# Mutating a nanobody against a PqqA binding protein

The starting design was a 116-residue nanobody (VHH) set against a largely helical face of a PqqA binding protein from Pseudomonadota, possibly one domain of the full protein.

Target sequence: MSETTLNDIPQLRRGFRFQWEPAQNCHVLLYPEGMVKLNDSAAAILGQVDGDRSIAAIVAALRERFPESDGIEEDVLEFLEVARERSWIELH

Starting nanobody: QLQLVESGGGLVQAGGSMRLSCAASGTIYIRPVGWHRQAPGKQRELVAKIFGGDTYYDDSVKGRFTISRDNTKNTVYLQMNSLKVEDTAVYYCAADSLRGVDGSYWGQGTQVTVSS

In silico complex, binder last:
């Protein structure tokens, strides 16, 4: 059974691109067969995914934007587990 | 699933104050949370939103309404002051889904009625 941890390093799967889409007025994930619209929470987290930083480092970066959020890592781990289950990201 | 429950609505005289609460069943730390309202025969409109340290208010409520959050209680508040008859509506709380990346969870709403 797979489990996402703070030491994992997330990376967008090959062929996925994170970008702002003016026509949709939101961030999206683009891939060869389609597009996923992202809500603000998903965009905030995925915008920190670079294939280099651990989830712990991503959480630290997000705490600057979300002060007084001691448990923000729960939200980040929840979303990244969903993203992994949907094969949008890989964890290393 | 995140569940949202609004409370605090009721009847109030114009010029009065009321505080709405939106209690979440789980964490809302990174989630934008918004208060929307829908008056009879009108479209639902965003009234106030809180996202991290940023807040947004519709022009019709600026200076009168304040959105705030207590992360220890997973609760978002809407303090409504100087209420007007035109503020009468059902008020809904909405929060981003972390499981549906383009969706929101919505509460069932709480009625606010402002009498003249």
């Amino acid at each position: 059974m797979s489990e996402t941890t703070l030491n994992d390093i997330p990376q967008l799967r090959r062929g996925f691109r994170f970008q702002w889409e003016p026509a949709q007025n939101c961030h999206v994930l683009l891939y060869p067969e389609g597009m996923v619209k992202l809500n603000d929470s998903a965009a905030a987290i995925l915008g920190q995914v670079d294939g280099d930083r651990s989830i712990a480092a991503i959480v630290a970066a997000l705490r600057e934007r979300f002060p007084e959020s001691d448990g923000i890592e729960e939200d980040v781990l929840e979303f990244l587990e969903v993203a992994r289950e949907r094969s949008w990201i890989e964890l290393h | 699933q995140l569940q949202l429950v609004e409370s605090g609505g009721g009847l109030v005289q114009a010029g009065g104050s009321m505080r709405l609460s939106c209690a979440a069943s789980g964490t809302i730390y990174i989630r934008p949370v918004g208060w929307h309202r829908q008056a009879p025969g009108k479209q639902r409109e965003l009234v106030a939103k809180i996202f991290g340290g940023d807040t947004y208010y519709d022009d019709s409520v600026k200076g009168r309404f304040t959105i705030s959050r207590d992360n220890t209680k997973n609760t978002v508040y809407l303090q409504m002051n100087s209420l007007k008859v035109e503020d009468t509506a059902v008020y809904y709380c909405a929060a981003d889904s972390l499981r549906g990346v383009d969706g929101s969870y919505w509460g069932q709403g709480t009625q606010v009625t402002v009498s003249s």

Numbering runs sequentially along each chain, without an antibody scheme. In the binder's CDR1, Ile30 sat among the target's Ile45, Leu62, Phe66 and Ile72. In CDR2, Lys49 and Phe51 met target Asp40. CDR3 hydrogen-bonded along target Asn39 to Ser41 and reached across to Phe79 and Trp88.

Every structure here was modeled, and every verdict on binding is a prediction from the modeled interface, not a measurement.

## 1. I30F+P32A

Besides its hydrophobic contacts, binder Ile30 made backbone hydrogen bonds to target Ser41 and Asp75, while binder Pro32 rested on target Asp40 and Ser41. The double mutant came out far ahead in the prediction and became the parent, the base for further mutations.

Phe30 added target Ala44 but lost the bond to Asp75, and Ala32 gained a backbone hydrogen bond to Ser41. Binder Arg31 also formed a salt bridge with target Asp75. This design alone could not separate the two mutations.

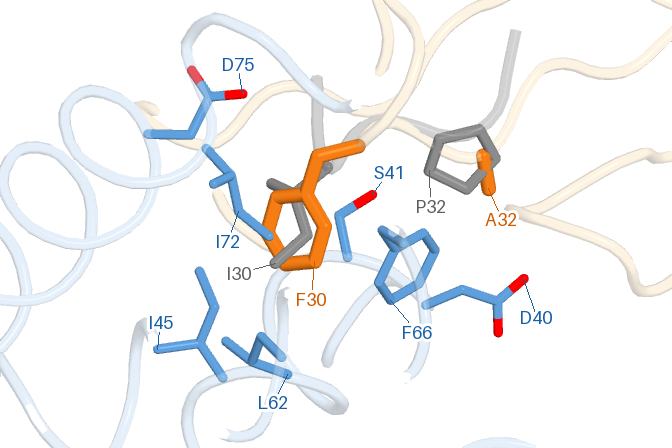
I30F+P32A near target Asp40, Ser41, Ile45 and Phe66, with old side chains gray, new ones orange and target residues blue. Here and below, any dashes link polar atoms that lie close in one sampled model; only those that persist from model to model count as bonds in the text.

## 2. F51R+L98Q

Binder Phe51 lay against target Asp40, Ser41, Ala44 and Phe66, and binder Leu98 against target Ser41, Ala42, Ile45, Asp75 and Phe79. The calculation strongly disfavored the pair, and it was dropped.

Arg51 hydrogen-bonded to the backbone of target Asp40, and Gln98 to Ser41, but they lost contact with Ala44, Ala42, Ile45 and Phe79. The new polar bonds probably could not repay the lost hydrophobic packing.

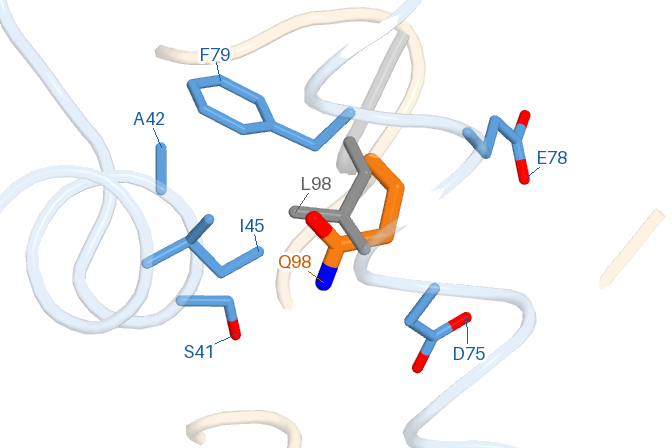
L98Q beside target Ser41, Ala42, Ile45 and Phe79.

## 3. D96N+R99H

Binder Asp96 hydrogen-bonded to target Asp40 and Ser41, close to Asp40's like charge. Binder Arg99 touched target Glu78 and bonded through its backbone to Arg86. The result was a predicted loss, so the parent stayed.

Asn96 kept the same bonds, and His99 hydrogen-bonded to Glu78, so the contacts explain little. A neutral amide may accept hydrogen bonds more weakly than a carboxylate, or mostly uncharged histidine may suit the acidic surroundings less.

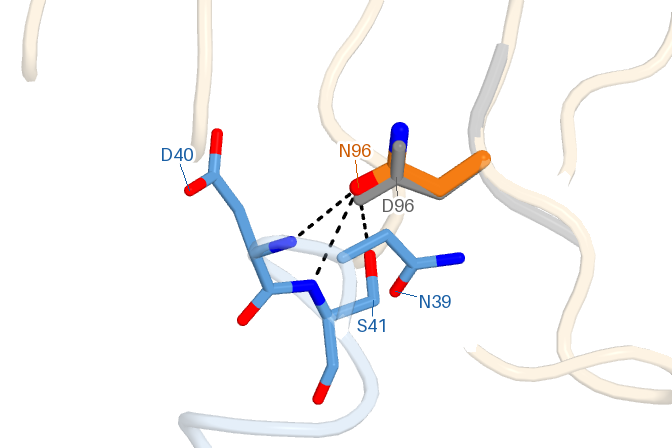
D96N with target Asn39, Asp40 and Ser41.

## 4. F30I

This reversion removed the binder ring lying among target Ala44, Ile45, Leu62, Phe66 and Ile72. The prediction was essentially level, and Phe30 remained.

Ile30 no longer reached Ala44 or Leu62, apparently at little cost. Since this design differed from the start only by P32A, that mutation likely supplied most of the first gain. Alanine has a backbone NH to donate, which proline lacks.

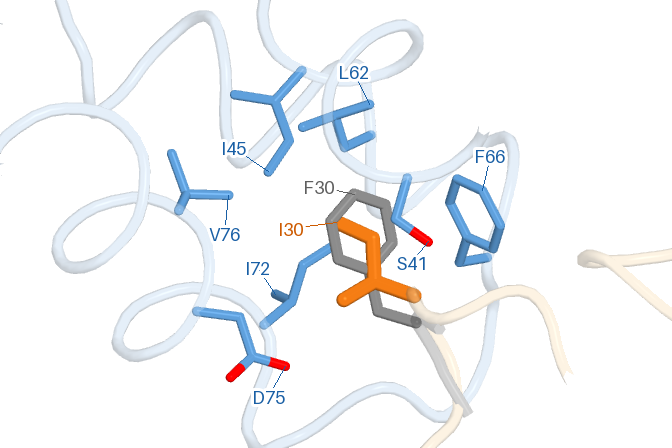
F30I among target Ile45, Leu62, Phe66 and Ile72.

## 5. V101P

Binder Val101 contacted target Leu38, Ala42, Phe79 and Trp88, with its backbone bonded to Asn39. Proline was expected to enhance affinity, and this design became the parent.

Pro101 held on to Asn39, Phe79 and Trp88 while giving up Leu38 and Ala42. With no added contact, a plausible explanation is that its ring steadied CDR3 in a suitable shape while still offering the aromatics a nonpolar surface.

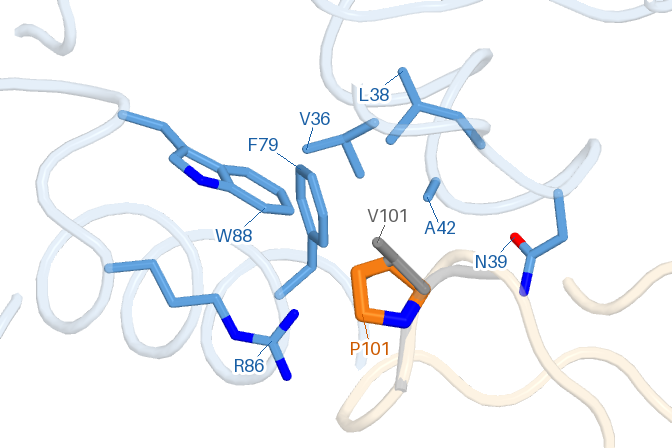
V101P near target Leu38, Asn39, Phe79 and Trp88.

## 6. Y29V

Binder Tyr29 leaned on the target loop at Phe66, Glu68 and Ser69. The calculation had no real preference, and tyrosine was kept. Val29 reached only Ser69, suggesting that the ring's other contacts contributed little.

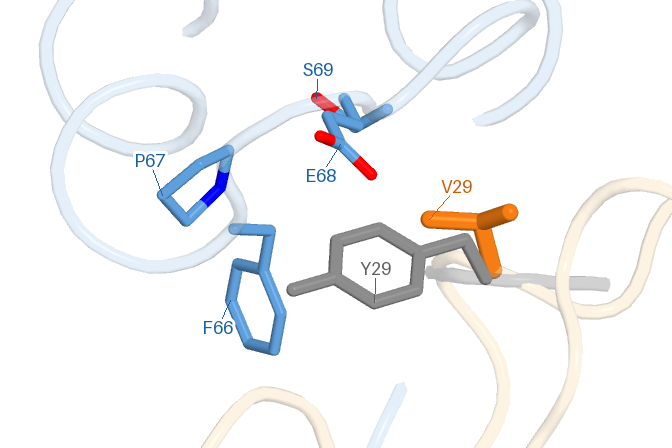
Y29V alongside target Phe66, Glu68 and Ser69.

## 7. R99F

In this parent, binder Arg99 lay along target Glu78 and Val82, formed a salt bridge with Glu85 and made a backbone bond to Arg86. The mutant was far less likely to bind, by the model, and was discarded.

Phe99 settled against target Phe79, Val82 and Arg86 without either polar link. Elsewhere, binder Arg31, Ala32 and Asp96 lost polar contacts too. Removing a positive charge near the glutamates probably hurt, and the ring may also have shifted the fit.

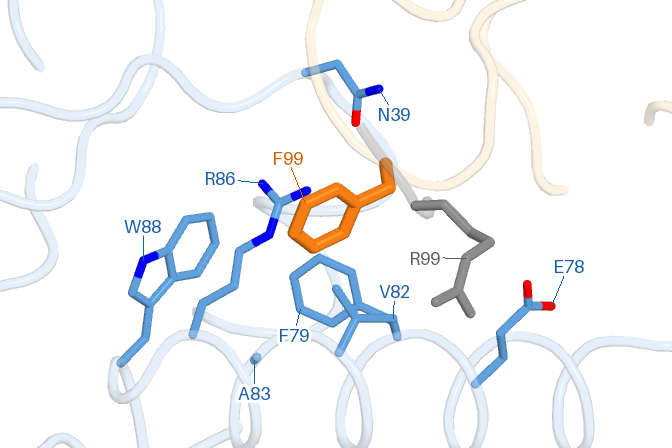
R99F with target Glu78, Phe79, Val82 and Arg86.

## 8. K49R

Binder Lys49 formed a salt bridge with target Asp40. Predicted binding hardly moved, so lysine stayed. Arg49 made the same bridge, and either cation seemed adequate.

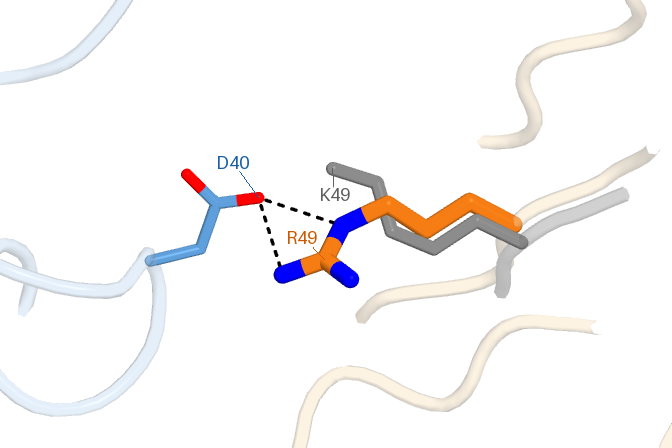
K49R next to target Asp40.

## 9. D54Q

Binder Asp54, in CDR2, paired with the opposite charge of target Arg65. The design roughly tied with the parent in the prediction and was not adopted. Gln54 had no lasting target contact, implying that the bridge was worth little, as is common where water competes for charges.

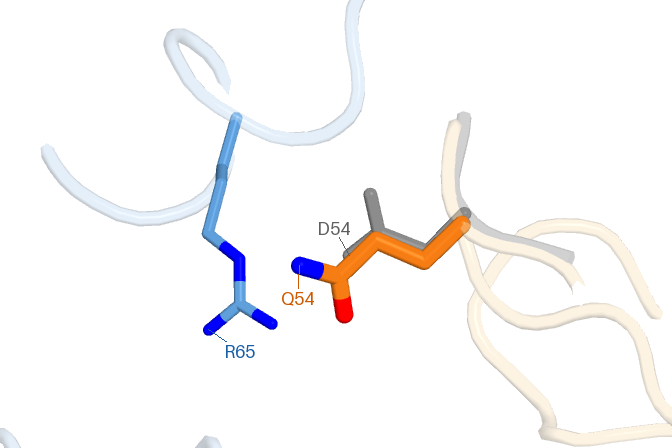
D54Q near target Arg65.

## 10. F30I

The reversion came again, now with Pro101 present and binder Phe30 still among the same hydrophobic target residues. The calculation was indifferent, leaving the parent unchanged. Ile30 again missed target Ala44 and Leu62, supporting the idea that a smaller nonpolar side chain sufficed.

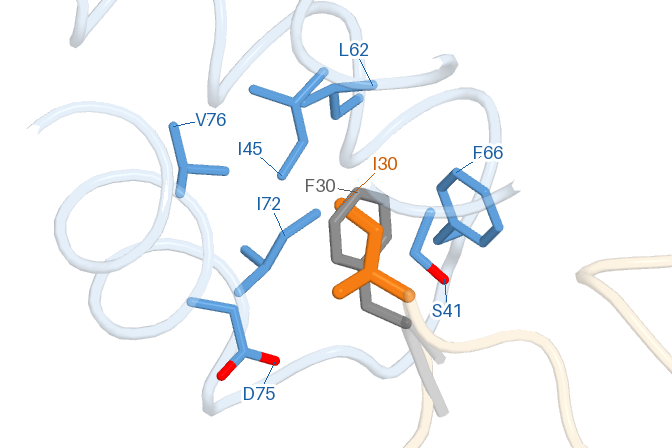
F30I beside target Ser41, Ile45, Leu62 and Phe66.

## 11. F51R

Binder Phe51, covering target Asp40, Ser41, Ala44 and Phe66, was now mutated alone. This design came out behind in the prediction and was set aside.

Arg51 bonded to the Asp40 backbone but left Ser41 and Ala44, and it brought positive charge close to target Arg65. Poorer packing and repulsion are both plausible causes. The larger loss in design 2 suggests that L98Q did harm of its own, although the parents differed.

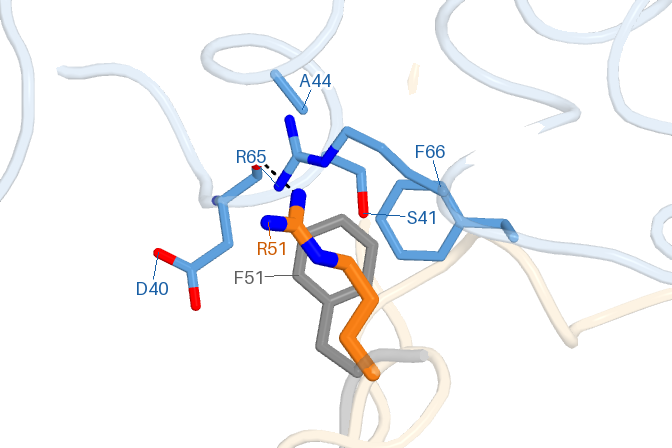
F51R among target Asp40, Ala44, Arg65 and Phe66.

## 12. G100N

Binder Gly100 only grazed target Asn39 and Arg86. Asparagine was favored by the calculation and was carried into the new parent.

Asn100 made equally faint contact, so the contacts do not explain the gain. Replacing a flexible glycine may have restrained the loop.

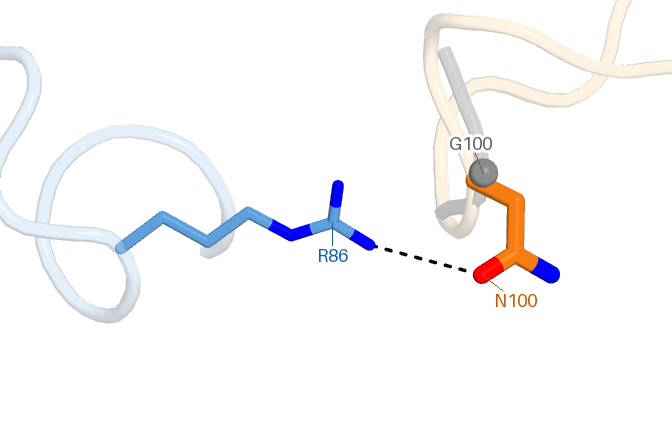
G100N beside target Arg86.

## 13. N100Q

This mutation lengthened binder Asn100, which skimmed target Asn39 and Arg86. Expected affinity was about the same, and asparagine remained. Gln100 engaged the target no further, so the amide's exact reach seemed unimportant.

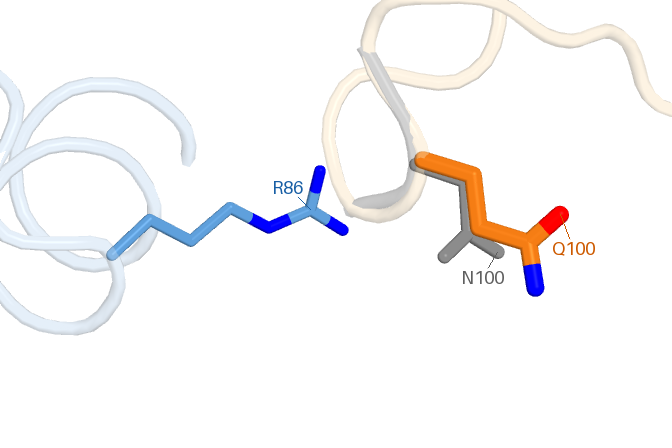
N100Q near target Arg86.

## 14. D54E

Binder Asp54, still bridged to target Arg65, was exchanged for the longer acid. Neither a gain nor a loss was predicted, and the parent stood. Glu54 preserved the bridge, but taken with D54Q, this suggested that the pairing mattered little.

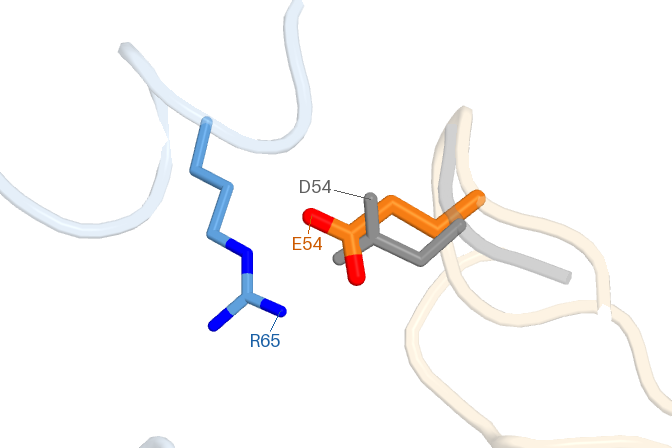
D54E with target Arg65.

## 15. F30M+P101S

Binder Phe30 sat among target Ile45, Leu62, Phe66 and Ile72, while binder Pro101 touched target Phe79, Val82 and Trp88. Together the mutations were expected to reduce affinity, and neither was kept.

Met30 reproduced phenylalanine's contacts. Ser101 retained Trp88 and the backbone bonds to target Asn39, but lost Phe79 and Val82. That makes the more polar, more flexible serine the likelier cause, though it was never tested alone.

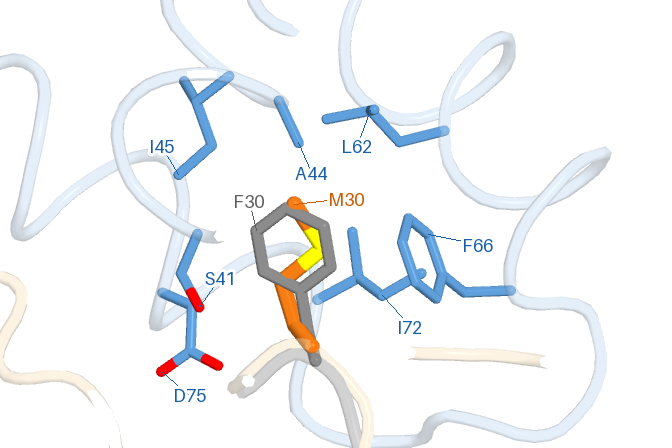
F30M among target Ile45, Leu62, Phe66 and Ile72.

## 16. N100R

Binder Asn100, at the fringe of target Asn39 and Arg86, was replaced by a long cation. The model put the design on a par with the parent, which was retained.

Arg100 also had only marginal contact. The similar results for asparagine, glutamine and arginine fit the idea that the benefit here came from removing glycine.

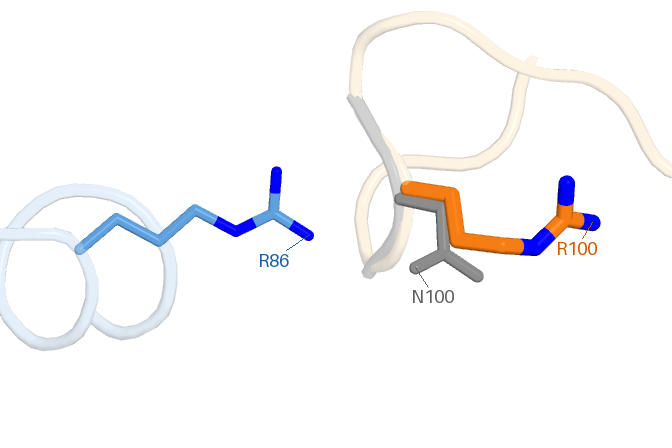
N100R next to target Arg86.

## The final design

The best overall was design 12, carrying I30F+P32A+G100N+V101P. It came out far ahead of the start in the prediction, with a confidently modeled interface.

Final nanobody: QLQLVESGGGLVQAGGSMRLSCAASGTIYFRAVGWHRQAPGKQRELVAKIFGGDTYYDDSVKGRFTISRDNTKNTVYLQMNSLKVEDTAVYYCAADSLRNPDGSYWGQGTQVTVSS

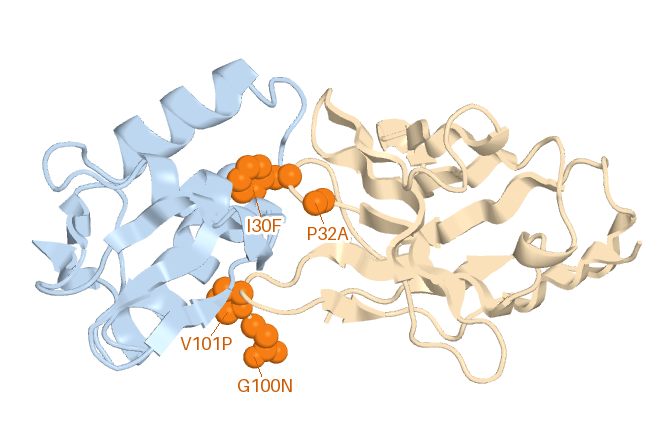
The final complex, with the target pale blue, the binder pale orange and side chains that differ from the start as orange spheres.

## What this target wants from a binder

The predictions favor a binder that hydrogen-bonds along target Asn39 to Ser41 and covers the neighboring hydrophobic surface. Those bonds came from binder Asp96 and the backbone at positions 30, 32, 97, 101 and 103. Backbone character appeared especially important, with alanine preferred over proline at 32, a residue other than glycine at 100, and proline over valine at 101, facing target Phe79 and Trp88.

For packing, the calculation favors a nonpolar residue at binder position 30, where phenylalanine and isoleucine both served, along with Phe51 and probably Leu98. The favored designs also met the target's acids with cations: binder Arg31 at Asp75 and Glu78, Arg99 near Glu78, and Lys49 at Asp40, where arginine did equally well. Binder positions 29 and 54 tolerated the changes tried.

The predictions argue against arginine at binder position 51, near target Arg65, and against trading Arg99 for a nonpolar ring. On the weaker evidence of paired mutations, they also discourage neutralizing Asp96 or placing polar side chains at 98 and 101.